Side-chain swaps in a minibinder against a Sporomusaceae STAS domain protein

The target, a STAS domain-containing protein from Sporomusaceae: MSIWVKADSQQVYINISGDVFTEHIELLQSSLLEHLYYGYRRIVLNMNDVRNFDHNGLAMLRFVRERFAKYGGVIILEDAKGHVGEF

The starting design, an 82-residue minibinder: MNEIEKLLEELEKKIEEAIEASKKVSSLAERYRLRLFAIKRLYEILKKPMDEEDYERVKSLLKNSIESFKKEVEEVLKSGSN

Backbone model:
Amino acid sequence: MSIWVKADSQQVYINISGDVFTEHIELLQSSLLEHLYYGYRRIVLNMNDVRNFDHNGLAMLRFVRERFAKYGGVIILEDAKGHVGEF
Amino acid sequence: MNEIEKLLEELEKKIEEAIEASKKVSSLAERYRLRLFAIKRLYEILKKPMDEEDYERVKSLLKNSIESFKKEVEEVLKSGSN
């Protein structure tokens, strides 16, 4: 998995690509939570170039989305391949 | 020439096997570095102000990640200690 992060004053852009395994799910989860508790409220997560994303990754994203929503934040997925489906 | 050719073929095969084994070890090390990094990040997050619910949720994630990773490492070390 490859990950690229760019933050500005408005939002955080995260791009992931390739195969997403347990270590990458954990890394992404910790990154998303870190940004939330640093005060960011808007994440755009681009996963258009991801080859695989399993049930554990989906569960992780739903958990983090709930944490963001608690503080009025959002996570916006760009997922052309439909790995997550309903988000 | 045939003898040398056979020696070269045997060497090439053994080197490819060694390269493949090295890739597996390097891959494992990289996975472990990433998991440890994520765990340490969760620990740093707990130092920030947060309400009790968030603290307990993140603390639970941290504990579960440590326990899961420790168990995996123990299994790897056991299978490699032949």
């Amino acid at each position: 998995m490859s990950i690229w992060v760019k933050a500005d004053s408005q939002q955080v852009y995260i791009n992931i690509s390739g195969d997403v395994f347990t270590e990458h799910i954990e890394l992404l989860q910790s990154s998303l939570l870190e940004h939330l508790y640093y005060g960011y409220r808007r994440i755009v997560l681009n996963m258009n170039d991801v080859r695989n994303f399993d049930h554990n990754g989906l569960a992780m994203l739903r958990f983090v989305r709930e944490r963001f929503a608690k503080y009025g934040g959002v996570i916006i997925l760009e997922d052309a391949k439909g790995h997550v489906g309903e988000f | 020439m045939n003898e040398i050719e056979k020696l070269l073929e045997e060497l090439e095969k053994k080197i490819e096997e060694a390269i493949e084994a090295s890739k597996k070890v390097s891959s494992l090390a990289e996975r472990y570095r990433l998991r440890l990094f994520a765990i340490k990040r969760l620990y740093e997050i707990l130092k920030k102000p947060m309400d009790e619910e968030d603290y307990e949720r993140v603390k639970s994630l941290l504990k579960n990640s440590i326990e899961s990773f420790k168990k995996e490492v123990e299994e790897v070390l056991k299978s490699g200690s032949n």

The site is mostly helical. One target stretch presents acidic E23, E26 and E34, polar Q29 and S30, and nonpolar L27, L33 and Y37. Another presents aromatic F63 and Y71 and basic R67 and K70. The binder meets them with its second and third helices and the connecting loop. All structures and binding outcomes here are computer predictions, not measurements.

1. R31->L, in the binder's second helix, likely makes a far looser binder than the starting design, our initial running best. Both side chains pack against target E23, but leucine offers that acid no positive charge, which may matter. Binder R41 also loses its hydrogen bonds to target S30 and the L27 backbone. The swap is dropped.

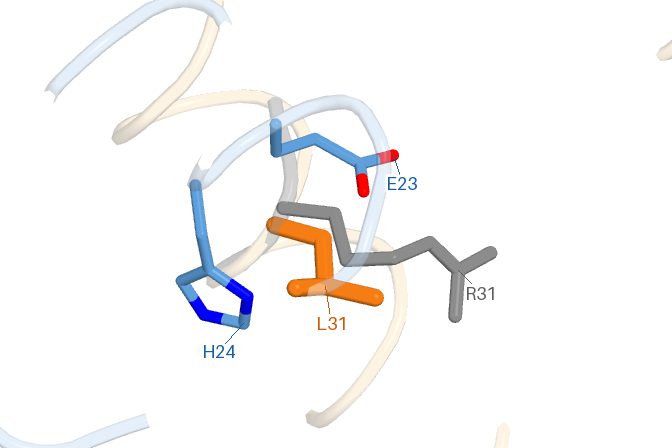
R31->L beside target E23 and H24, with the old side chain gray, the new one orange and target residues blue. These views use one predicted model apiece and draw its polar contacts as dashes; the text goes by what most predictions agree on, which may be fewer bonds.

2. The predicted outcome for D54->S, compared with the running best, is a large loss. In the third helix, the aspartate hydrogen-bonds to target Y37 and Y71 and forms salt bridges with R67 and K70. Serine manages only hydrogen bonds to R67 and Y71, suggesting that a hydroxyl cannot stand in for the carboxylate. D54 stays.

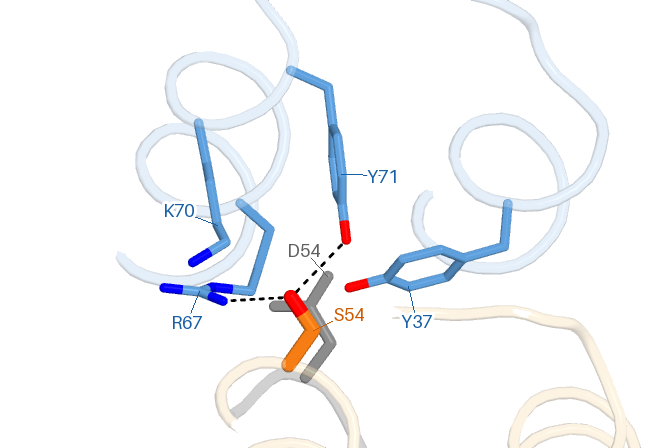
D54->S with target Y37, R67, K70 and Y71.

3. Engineered into the running best, F37->M + D51->Y is predicted to loosen binding. In the second helix, methionine touches target L27 as phenylalanine did. In the loop, tyrosine trades a salt bridge with target K70 for packing on K70 and Y71 and a backbone hydrogen bond to Y71. Lost charge pairing is a plausible cause, but neither swap is isolated, and neither is kept.

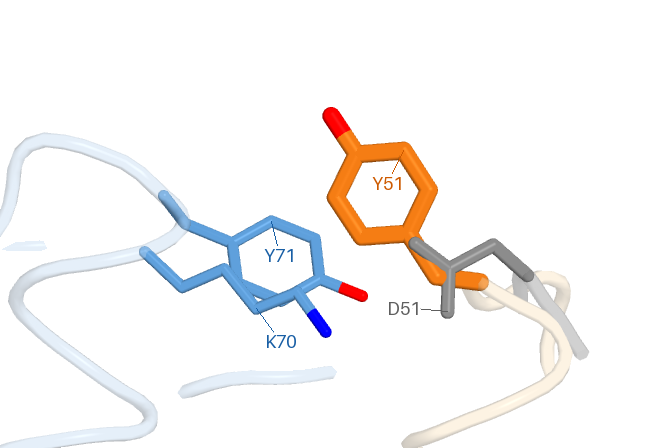
D51->Y with target K70 and Y71.

4. For this binder, R35->Y is expected to hinder binding. The second-helix arginine lies against target E23 and E26, forming a salt bridge with E26. Tyrosine covers both and reaches T22, but the wider contact apparently does not repay the missing charge. R35 remains.

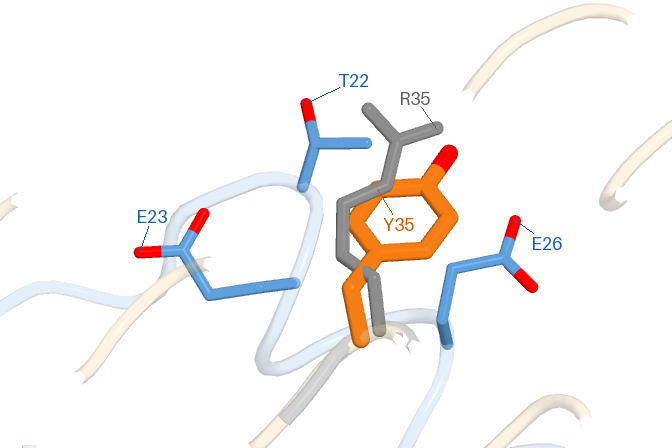
R35->Y with target T22, E23 and E26.

5. Predicted affinity after E53->Q is reduced. This third-helix glutamate pairs with target R67 and K70, whereas glutamine keeps only a hydrogen bond to K70. The side chains are nearly the same shape, so charge is the likely difference. The running best stands.

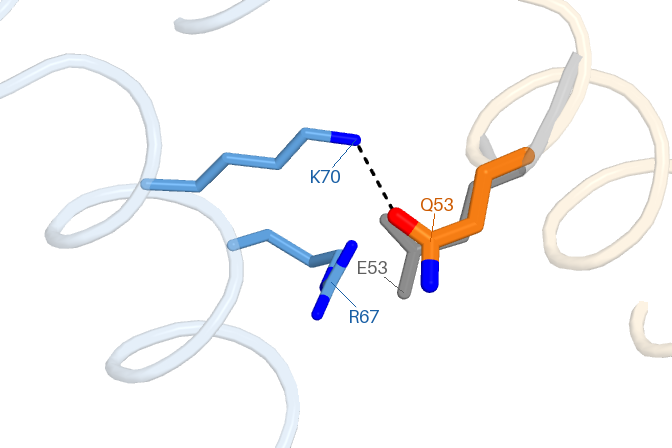
E53->Q with target R67 and K70.

6. Swapped into the running best, L42->V greatly impairs modelled binding. The leucine rests on target S30 from the second helix, and the variant has no reliable docked arrangement to inspect. Valine is shorter and less comfortable in helices, so it may spoil the fit or the helix itself. L42 is retained.

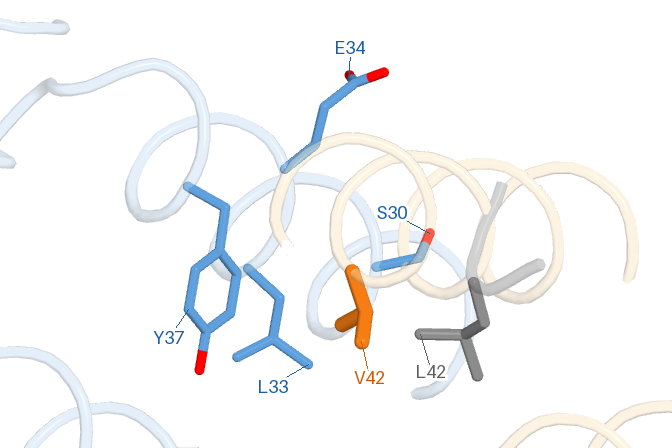
L42->V laid onto the earlier design's pose, with target S30, L33, E34 and Y37.

7. R57->Y likely makes a tighter binder than the running best. The third-helix arginine touches target F63 but sits near the like charge of R67. Tyrosine packs against L33 and R67, probably replacing repulsion with a useful ring contact. Binder R31 also gains a salt bridge with target E23. This design becomes the running best.

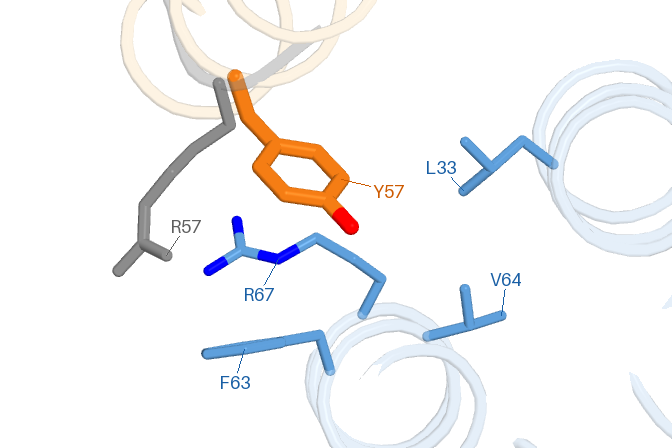
R57->Y with target L33, F63, V64 and R67.

8. The computed outcome for K23->P + E53->D, against the running best, is a gain. Binder position 23, in the second helix, has no steady target contact as either residue, and the shorter acid at 53 keeps the salt bridges to target R67 and K70. Binder L34 and A38 gain contact with target L27, while binder R41 loses hydrogen bonds. These contacts do not reveal which swap helps, and both carry forward.

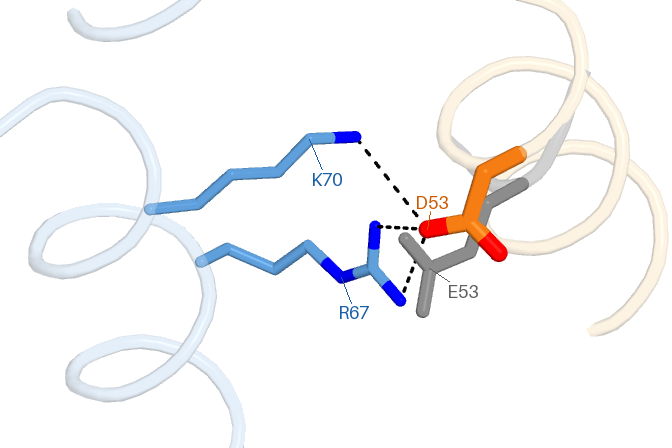
E53->D with target R67 and K70.

9. Introduced together, R31->E + D54->S is predicted to loosen binding sharply, and no dependable pose emerges. Binder R31 had packed on target F21 and paired with E23, so glutamate there would face another acid. Serine at 54 again removes the charge facing target R67 and K70. That swap was very costly alone, so the reversal's share is unknown. Both are discarded.

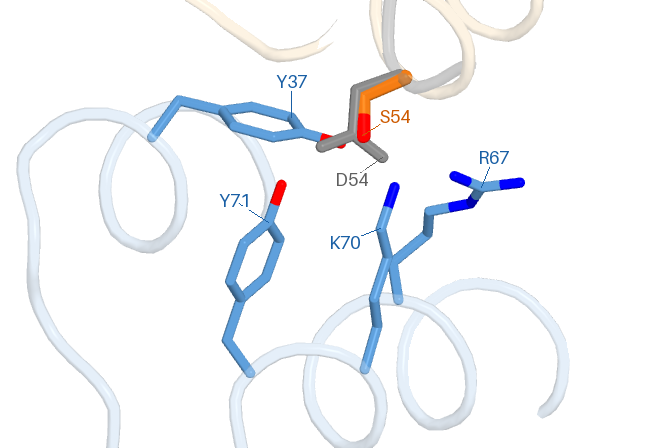
D54->S laid onto the earlier design's pose, with target Y37, R67, K70 and Y71.

10. In this binder, Y57->D is expected to hinder binding. Aspartate forms a salt bridge with target R67 but gives up the ring's packing on L33 and R67, and binder D53 loses its bridges to target R67 and K70. Since tyrosine outperforms both charged residues here, packing seems to matter more than charge pairing. Y57 stays.

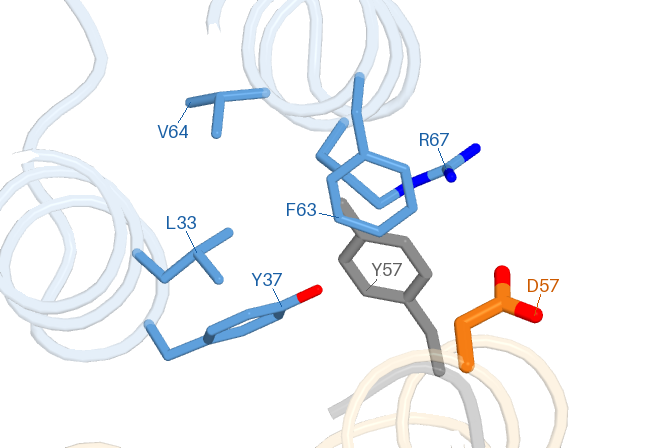
Y57->D with target L33, Y37, F63, V64 and R67.

11. Modelled affinity after D53->E + D54->M is reduced. Glutamate at 53 pairs with target K70 but no longer R67. Methionine packs on target L36, R67 and Y71, without the aspartate's hydrogen bonds or salt bridges, and binder D51 lets go of target K70. The thinner polar network probably explains the loss, though the swaps cannot be separated. Neither carries forward.

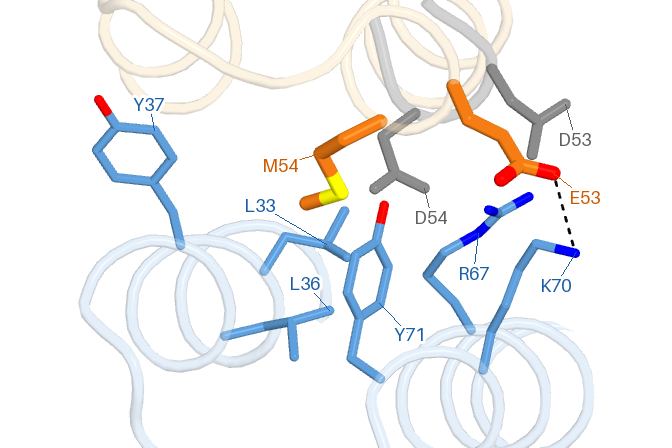
D53->E + D54->M with target L33, L36, Y37, R67, K70 and Y71.

12. Placed in the running best, L61->K is predicted to impair binding severely. The third-helix leucine lies against target Q29, while lysine touches F63 instead. Binder L42 loses target S30, and binder D53 its bridge to target R67. A long, charged side chain may disturb a fit that compact leucine supports. L61 is kept.

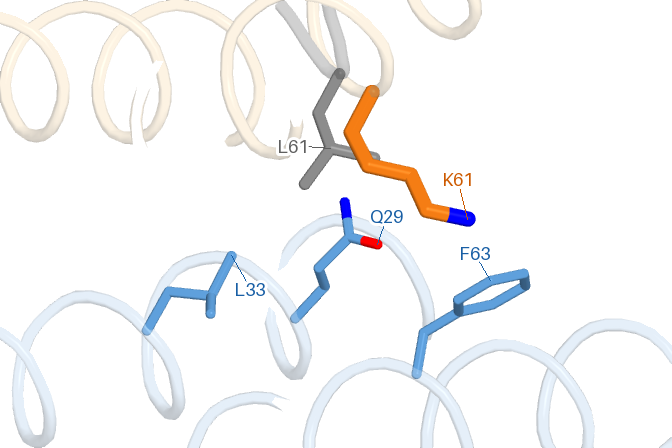
L61->K with target Q29, L33 and F63.

13. L42->H likely makes a far looser binder than the running best. Leucine packs on target S30, but histidine only grazes Q29 and S30, and binder R35 loses its salt bridge to target E26. Taken with the valine result, this suggests the position depends on leucine's particular shape. The swap is set aside.

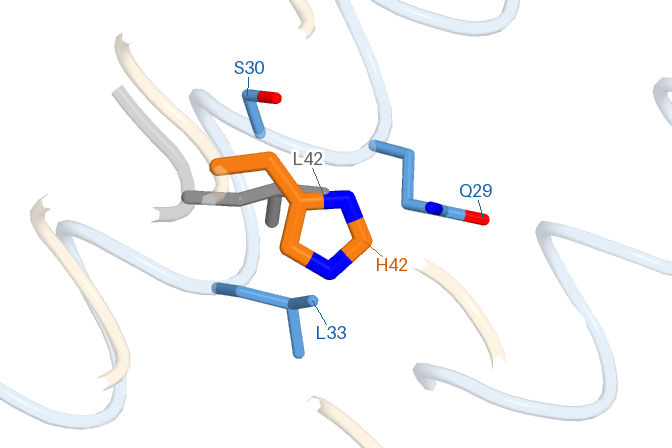
L42->H with target Q29, S30 and L33.

14. The predicted outcome for D54->V, relative to the running best, is a large loss, with no trustworthy pose. Valine can neither hydrogen-bond to target Y37 and Y71 nor pair with R67 and K70. Polar or nonpolar, every replacement tried here accompanies a loss, pointing to the carboxylate as the useful feature. D54 remains.

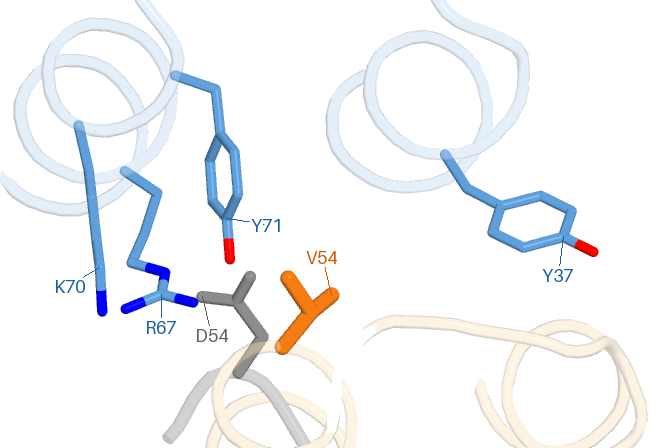
D54->V with target Y37, R67, K70 and Y71.

15. Built into the running best, L61->Y is expected to loosen binding greatly. Tyrosine keeps leucine's contact with target Q29 and adds E26, but binder R35 loses its packing and salt bridge there. As with lysine, a longer side chain seems to unsettle neighbouring contacts. The running best is unchanged.

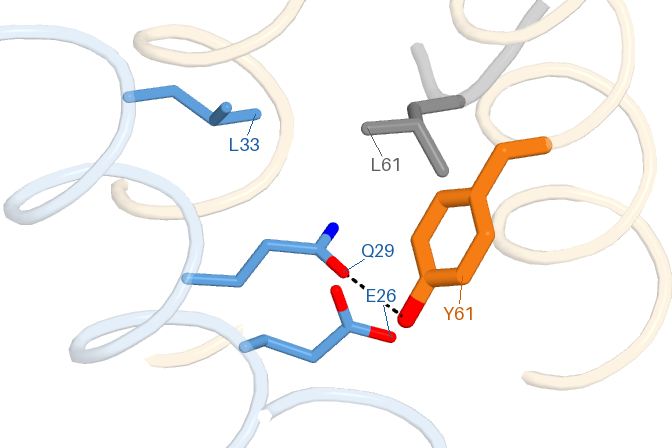
L61->Y with target E26, Q29 and L33.

16. For this binder, M50->I is predicted to help binding. In the running best, this loop methionine has no steady target contact, although it touched Y37 in the starting design. Isoleucine packs against target Y37, perhaps because its stiffer, branched side chain stays in place more readily. This design becomes the running best.

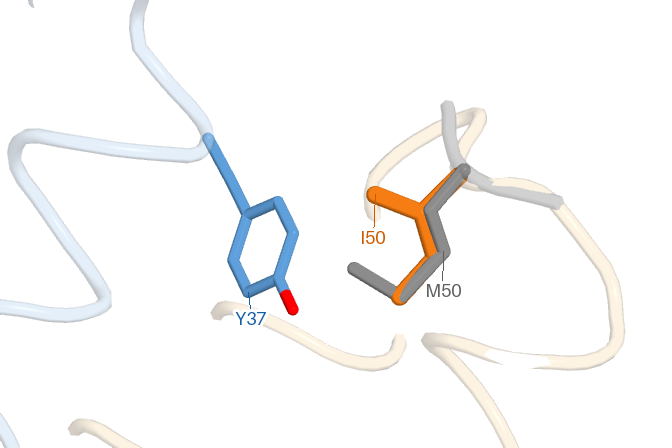
M50->I with target Y37.

17. Computed affinity after R41->E is greatly reduced. From the second helix, arginine lies across target S30, S31 and E34, forming a salt bridge with E34. Glutamate instead contacts L33, pairs with R67 and hydrogen-bonds to Y71. Such different partners suggest the binder has shifted, possibly repelled by target E34. R41 is retained.

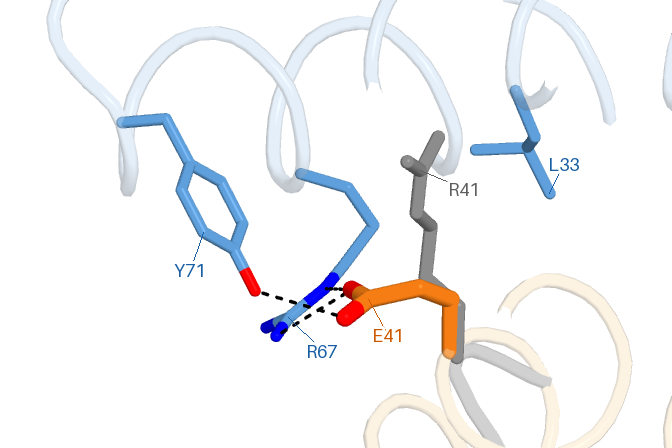
R41->E with the old binder laid onto the new pose, beside target L33, R67 and Y71.

The overall best is design 16, which carries K23->P + M50->I + E53->D + R57->Y. It is predicted to bind far better than the starting design, with a confidently modelled interface.

Its sequence: MNEIEKLLEELEKKIEEAIEASPKVSSLAERYRLRLFAIKRLYEILKKPIDEDDYEYVKSLLKNSIESFKKEVEEVLKSGSN

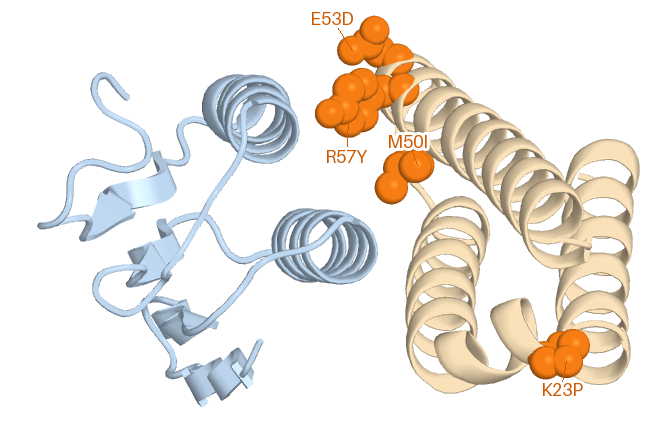
The whole final complex, with the target pale blue, the binder pale orange and side chains that differ from the start as orange spheres.

The predictions favor a binder that matches both of this target's charged patches. Arginines at binder positions 31, 35 and 41 face target E23, E26 and E34. Acids at 51, 53 and 54 face the basic patch of target R67 and K70, with aspartate at 54 also hydrogen-bonding to Y37 and Y71.

Between these patches, the predictions favor well-fitted packing: leucine at binder 42 on target S30, leucine at 61 on Q29, tyrosine at 57 on L33 and R67, and isoleucine at 50 on Y37. Binder L34, F37, A38, I45 and V58 complete the nonpolar face, though none is tested alone.

The predictions argue against neutralizing or reversing the paired charges, putting a charged residue at 57, or reshaping the leucines at 42 and 61. A new contact can still come with a predicted loss, so judge each swap also by what it and its neighbours give up.